How does a small protein grip a site made of an exposed strand, which offers backbone hydrogen bonds, and a neighboring helix, which mixes greasy side chains with polar ones? The target is a UspA domain-containing protein from Desulfovibrionaceae, and the binder is a 79-residue minibinder. Every structure and outcome here is computed, not measured.

Target: MERILVGIDARNPFWEALDRAMCLGPRIQARVSVLVVFPPGEGSGGEAAGSILRRVESEIAAATATGANVELFVTEGRFGPELIGAARQLKTTLLVATATGWDEQGGERETEDLGRILAGVDCRVELVSPKRGLAPKKDGL

Starting binder: MIFELESEEGKEFSIELLEDSIILPNPKVVDGFIKVPSIEGDTVVLINAEGEERLARFKRDATEEEKKALKEQFERLFN

The two are predicted to dock like this:
């Protein structure tokens, strides 16, 4: 049985991986785990945290209504390490991640989590495009 | 489209291209590569998360069309 994991970094959320996981899970009859990671000691971001959780819960509810098998986990910590640990603990078979910012200098802090995740997990990873659009397809062909 | 490759250390891995994504079955084998800047003959140049170059070879000859698709998909994901 496939076990999909997708992470949401509350500091800088990208939604494409979640959308992909919600679409893919039912098609391959996978259990989907969604991990939302907040920074340690995050008490002052209550409104922003609430917005993220409402969106995640709304997408899960919609997916569950169409037969998806989805669980939500919420934790505090550093995004990369928490996601790697969750993949191990949940015995993830596919991690879905958004291809997040790579700058021309390489190794910038913003891309460090993706690199650590790719180097740290033992499962398959699907990298999805950020909201760049569907350029090669040009909808109409 | 699935590419089967072998790292310099002799470890096997693959890359699968989908419409708007790439599947990496075991990215750890090549230290979490995130770029494919060039393909020379049967040799694929990979750049890992630390910016280091790694080399791999196709286990099966790839056509020029397949090589182009691989490079373009990585460019699409990160641009």
């Amino acid at each position: 049985m496939e076990r999909i994991l997708v992470g949401i970094d509350a500091r800088n959320p990208f939604w494409e991986a979640l959308d992909r996981a919600m679409c893919l899970g039912p098609r391959i009859q996978a259990r989907v785990s969604v991990l939302v990671v907040f920074p340690p000691g995050e008490g002052s971001g209550g409104e922003a945290a609430g917005s993220i959780l409402r969106r995640v819960e709304s997408e899960i509810a919609a997916a569950t209504a169409t037969g998806a098998n989805v669980e939500l986990f919420v934790t505090e910590g550093r995004f990369g390490p928490e996601l790697i640990g969750a993949a191990r603990q949940l015995k993830t078979t596919l991690l879905v991640a958004t291809a997040t910012g790579w700058d021309e200098q390489g190794g910038e802090r913003e891309t460090e989590d993706l690199g650590r995740i790719l180097a740290g997990v033992d499962c398959r990873v699907e990298l999805v495009s950020p909201k760049r659009g569907l350029a090669p397809k040009k909808d109409g062909l | 489209m699935i590419f089967e490759l072998e790292s310099e250390e002799g470890k096997e891995f693959s890359i699968e291209l989908l419409e708007d994504s790439i599947i990496l079955p075991n990215p750890k084998v090549v230290d979490g590569f995130i770029k494919v800047p060039s393909i020379e003959g049967d040799t694929v140049v990979l750049i890992n998360a630390e910016g280091e170059e790694r080399l791999a070879r196709f286990k099966r000859d790839a056509t020029e069309e397949e090589k182009k698709a691989l490079k373009e998909q990585f460019e699409r994901l990160f641009n």

At the start, binder residues 21 to 24 pair with the target's strand around Val125 to Leu127, while the binder's Leu77 and Phe78 rest against target Ala99 and Leu127. Replacements are always in the binder, and each mutant is built on and compared with the running best.

Problem: What happens with leucine 24 to lysine, arginine 76 to valine and phenylalanine 78 to leucine?

Solution: The mutant ranks far lower, with no reliable placement on the target. Previously, Leu24 pairs with target Val125, Arg76 grazes Ser129, and Phe78 covers Ala99, Leu114 and Leu127. A charged strand residue or the lost ring could be responsible, but the replacements cannot be separated.

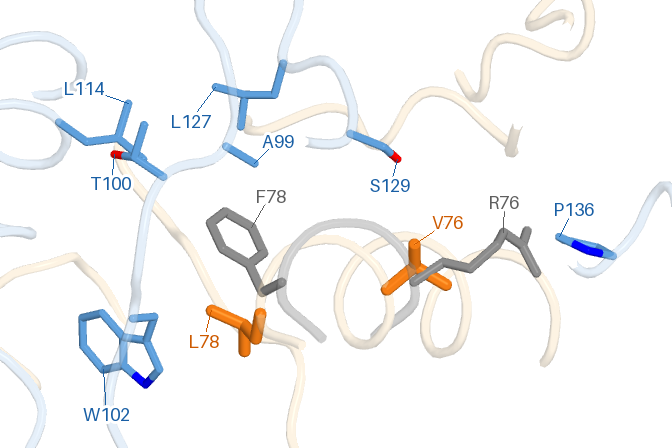
Phenylalanine 78 to leucine and arginine 76 to valine near target Ala99, Leu127 and Ser129, with old side chains gray, new ones orange and target residues blue. Throughout, dashed lines are the polar contacts of just the one model drawn; the text counts only contacts that most of the models share.

Problem: How does leucine 18 to alanine fare?

Solution: The ranking holds about level. This strand leucine only brushes target Arg20 and Glu126, so alanine gives up little, although the binder's Asp20 loses its backbone bond to target Ser129.

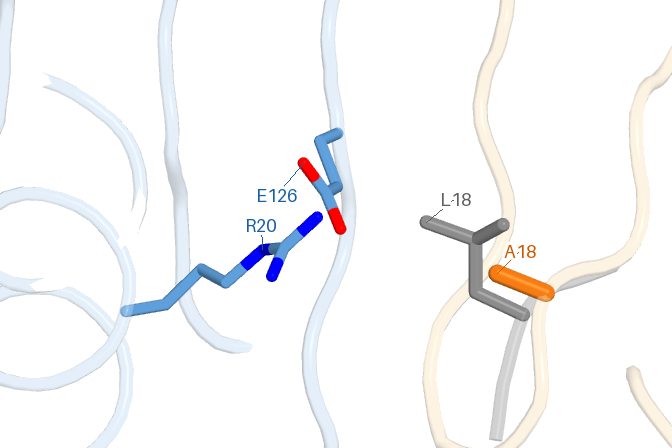
Leucine 18 to alanine beside target Arg20 and Glu126.

Problem: What about leucine 77 to isoleucine, in the helix?

Solution: The calculation is indifferent. The side chain trades target Ala99 and Leu127 for Ser129, suggesting some latitude in how a hydrophobic residue sits here.

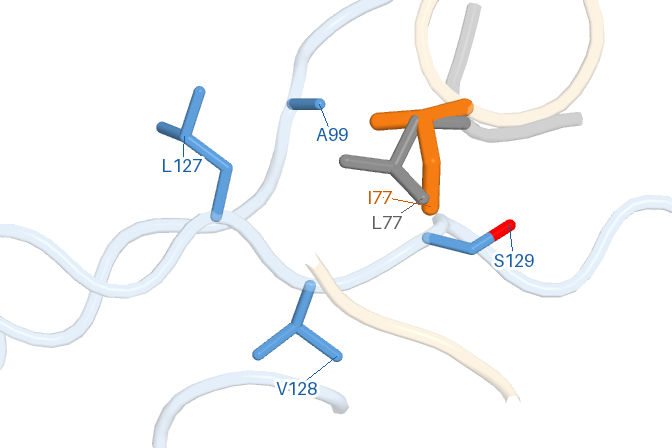
Leucine 77 to isoleucine with target Ala99, Leu127 and Ser129.

Problem: What follows from glutamate 19 to glutamine, leucine 24 to asparagine and lysine 35 to arginine?

Solution: The modelled interaction gets weaker. Position 19 still lacks a lasting partner, 24 keeps its backbone bond to target Val125, and 35 stays against target Trp102. Polar asparagine may suit the nearby target leucines poorly, but it is not tested alone.

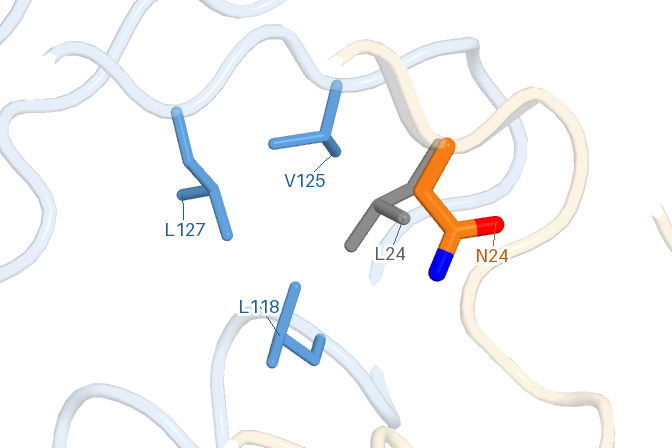
Leucine 24 to asparagine among target Leu118, Val125 and Leu127.

Problem: What does phenylalanine 33 to methionine do?

Solution: The modelled interface is about as good as before. Either loop side chain merely skims target Leu118, so the ring seems dispensable.

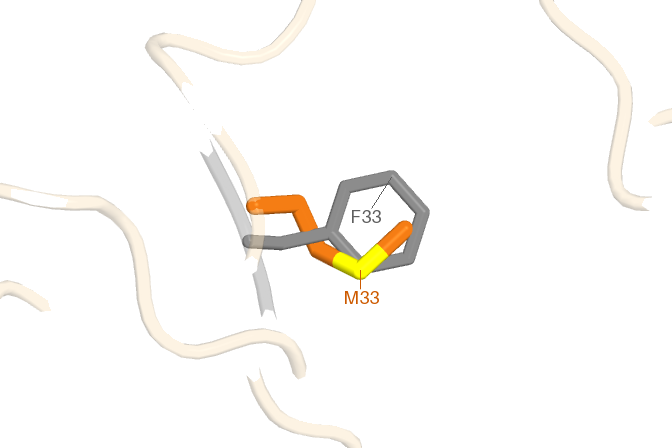
Phenylalanine 33 to methionine, with no target residue close enough to draw.

Problem: How about alanine 49 to arginine, leucine 77 to glutamate and phenylalanine 78 to tyrosine?

Solution: The calculation disfavors them. Arg49 keeps the contact with target Gly115 but brings positive charge close to target Arg116. Glu77 and Tyr78 leave the hydrophobic patch at target Ala99 and Leu127 for Trp102. Repulsion and lost burial are both plausible causes.

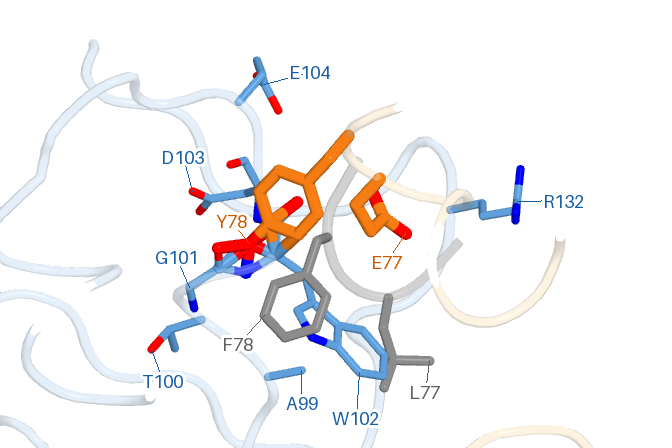
Phenylalanine 78 to tyrosine and leucine 77 to glutamate near target Ala99 and Trp102.

Problem: Where does aspartate 20 to methionine rank?

Solution: It roughly ties with the running best. This loop residue bonds to target Ser129 through its backbone, which methionine does equally well.

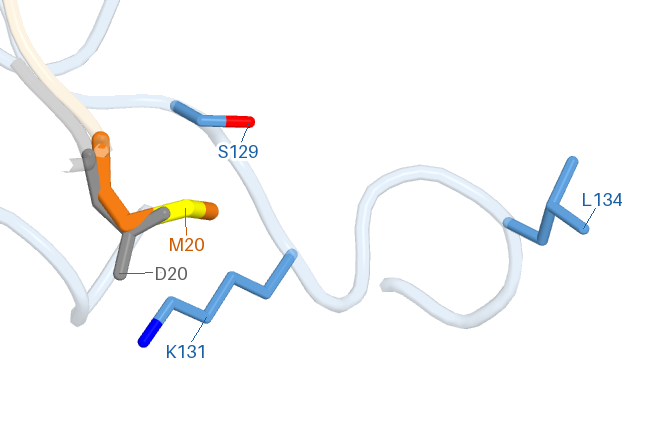
Aspartate 20 to methionine near target Ser129, Lys131 and Leu134.

Problem: And glutamate 19 to aspartate?

Solution: The ranking scarcely moves. Neither acid makes a persistent target contact from this loop, so the starting design remains the running best.

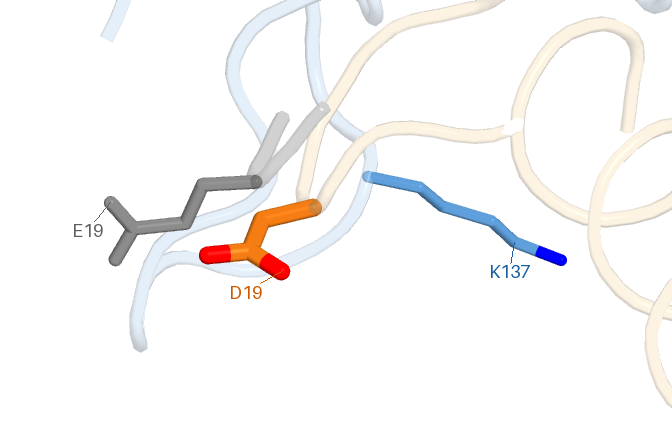
Glutamate 19 to aspartate with target Lys137.

Problem: What comes of lysine 28 to histidine?

Solution: The modelled interface improves, and this mutant becomes the running best. In this loop, lysine touches target Ala119 and forms a salt bridge with Asp122. Histidine instead lies against Asp122 and hydrogen-bonds to it. The binder's Asn26 also gains hydrogen bonds to that aspartate, and its Ile23 reaches target Arg124, so the benefit may come from the whole segment settling differently.

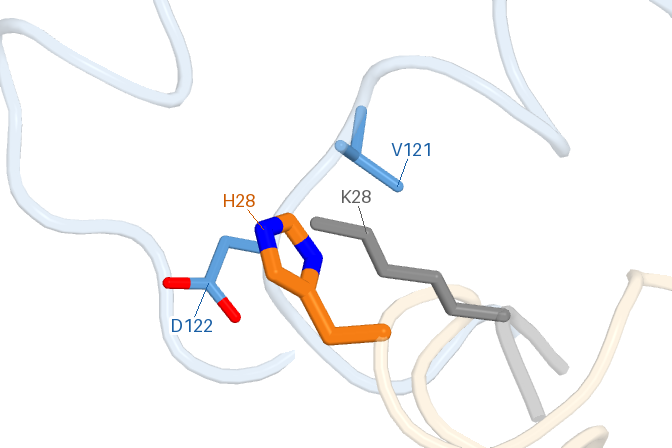
Lysine 28 to histidine beside target Val121 and Asp122.

Problem: What if the next replacement is histidine 28 to serine?

Solution: It ranks lower. Serine touches target Ala119 but lets go of Asp122, and the new contacts of binder Asn26 and Ile23 disappear. It is probably too short to reach the aspartate as histidine and lysine do.

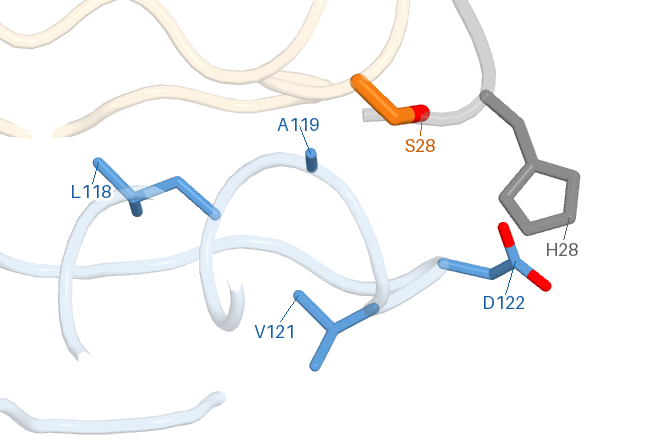
Histidine 28 to serine near target Ala119 and Asp122.

Problem: How do aspartate 20 to lysine, proline 27 to arginine and phenylalanine 78 to glutamate fare together?

Solution: They are heavily disfavored by the calculation, which finds no dependable bound arrangement. Beforehand, Asp20 bonds to target Ser129, Pro27 nestles against Leu118, Ala119 and Val121, and Phe78 covers its hydrophobic patch. Burying charges at 27 and 78 is likely costly, though no single replacement can be blamed.

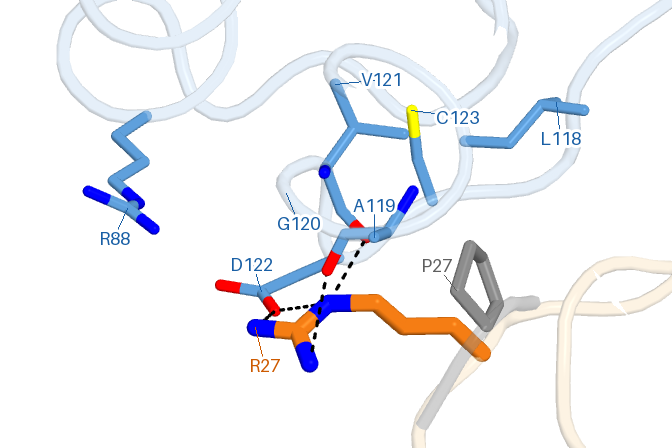
Proline 27 to arginine near target Leu118, Ala119 and Val121.

Problem: What is the effect of proline 25 to serine?

Solution: The modelled interaction gets stronger, and serine is carried forward. Proline, just past the strand, grazes target Cys123 and Arg124, and serine only the latter. Binder His28 gains target Ala119, while binder Asn26 loses its bonds to Asp122. These contacts do not explain the gain; a freer backbone might.

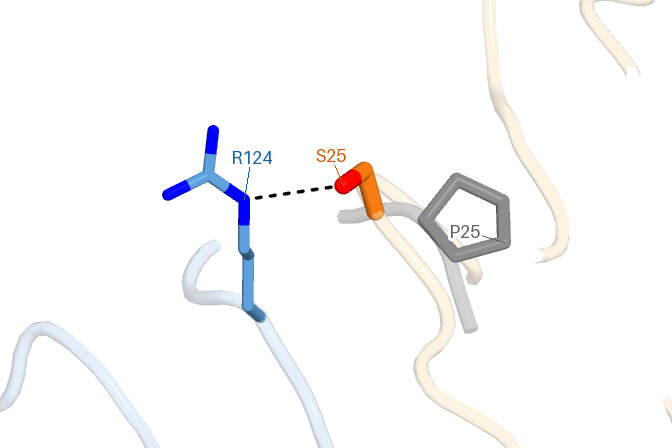
Proline 25 to serine beside target Arg124.

Problem: On this background, what does histidine 28 to lysine do?

Solution: The two rank about equally, and histidine stays. Lysine gives up hydrogen bonds to the backbone of target Leu118 and Val121, keeps touching Ala119 and Asp122, and restores the salt bridge. Histidine's earlier advantage apparently depends on its surroundings.

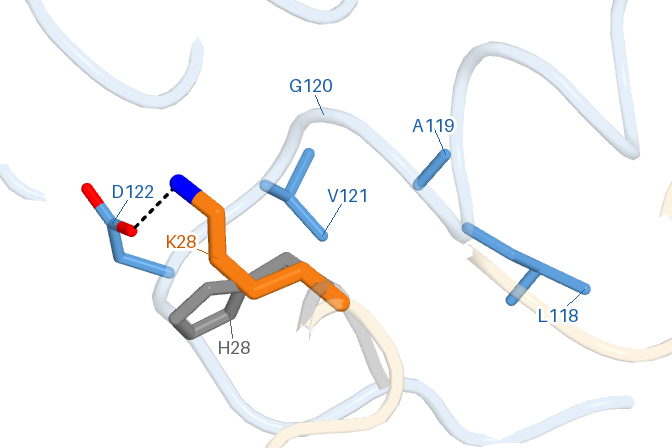
Histidine 28 to lysine with target Leu118, Ala119 and Asp122.

Problem: What about aspartate 20 to glutamate?

Solution: The calculation has no real preference. The backbone bond to target Ser129 fades to light contact with Leu127 through Ser129, perhaps offset as binder Lys35 meets target Trp102 and binder Leu77 meets Val128.

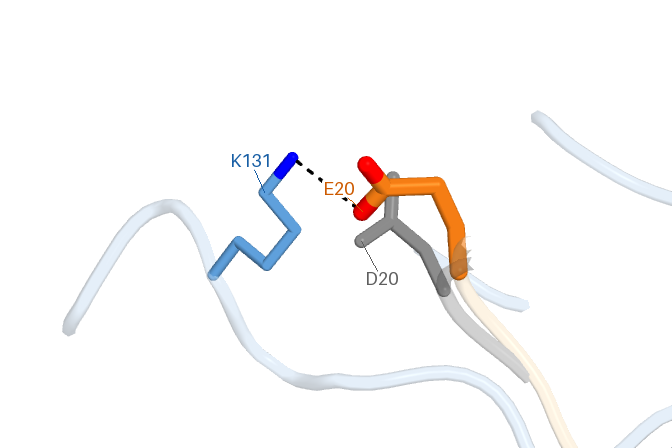
Aspartate 20 to glutamate near target Lys131.

Problem: What happens when aspartate 20 to glutamate and histidine 28 to lysine join isoleucine 34 to leucine?

Solution: The combination is favored by the calculation and becomes the running best. Isoleucine only skims the target helix, whereas leucine settles onto Leu114 and Leu118. Glu20 retains the backbone bond to target Ser129, and Lys28 holds both Leu118's backbone and the Asp122 salt bridge. Binder Pro27 gains target Cys123 and Val125, though Phe78 loses Leu114. The first two replacements are neutral singly, which points to Leu34, but they may all cooperate.

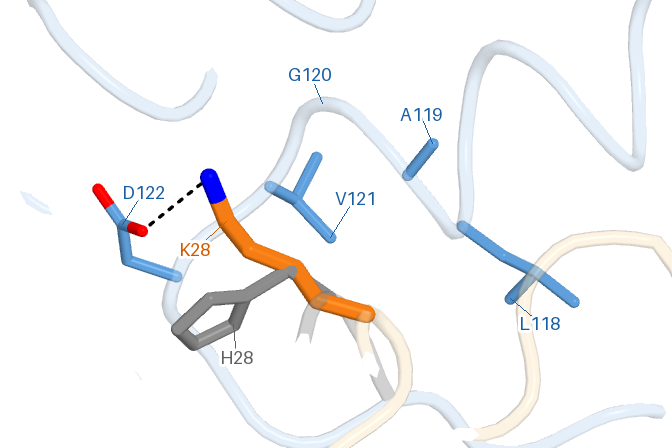
Histidine 28 to lysine near target Leu118, Ala119 and Asp122.

Problem: Where does aspartate 31 to isoleucine rank?

Solution: It ranks below the running best. The loop aspartate lightly touches target Gly115, Leu118 and Ala119. Isoleucine presses against Ala119, but binder Leu24 loses target Leu118, so the new contact may displace a more useful one.

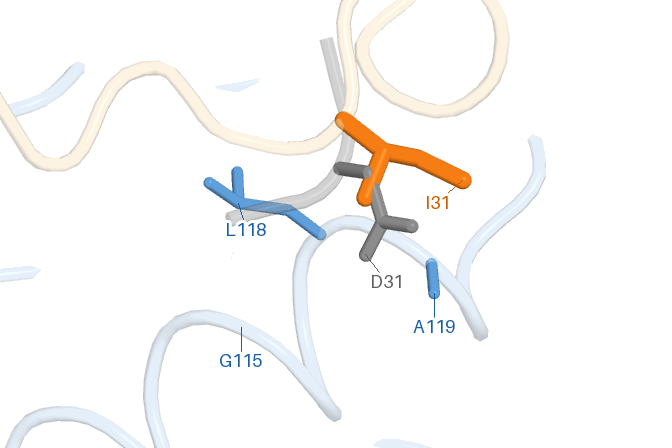
Aspartate 31 to isoleucine beside target Gly115, Leu118 and Ala119.

Problem: What does glycine 32 to proline do?

Solution: The modelled interface deteriorates. Glycine hardly meets the target, while proline lies against Gly115, Leu118 and Ala119. Binder Lys28 shifts toward target Gly120 and Val121 and loses its backbone bond to Leu118, while binder Leu24 and Pro27 lose Leu118 and Cys123 respectively. The rigid ring probably distorts the loop.

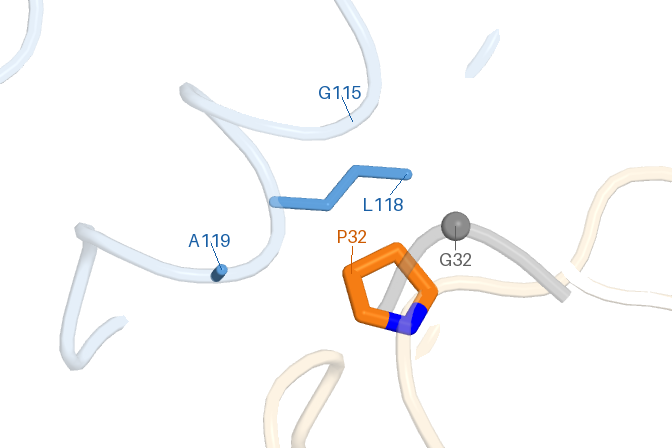
Glycine 32 to proline beside target Gly115, Leu118 and Ala119.

The overall best carries aspartate 20 to glutamate, proline 25 to serine and isoleucine 34 to leucine, with lysine back at 28. It ranks far higher than the start, and its interface is predicted with confidence.

Final binder: MIFELESEEGKEFSIELLEESIILSNPKVVDGFLKVPSIEGDTVVLINAEGEERLARFKRDATEEEKKALKEQFERLFN

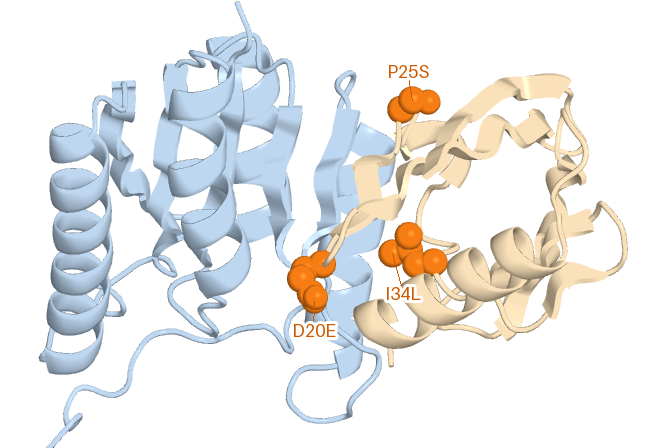
The final complex, with the target pale blue, the binder pale orange and side chains differing from the start as orange spheres.

What, then, does this target want? The predictions favor backbone pairing from binder positions 22 and 24 to target Leu127 and Val125, with Ser21 hydrogen-bonding to target Glu126. They favor hydrophobic cover for target Leu118 from binder Leu24, Pro27 and Leu34, and for the patch around target Ala99 from an aliphatic residue at 77 and phenylalanine at 78. Position 28 needs a hydrogen-bond donor that reaches target Asp122, such as histidine or lysine, and serine is preferred to proline at 25. Positions 18, 19, 20 and 33 tolerate the single replacements tried.

The predictions disfavor serine at 28, isoleucine at 31 and proline at 32. On the weaker evidence of combined replacements, they also argue against polar or charged side chains at 24, 27, 77 and 78, and against positive charge beside target Arg116.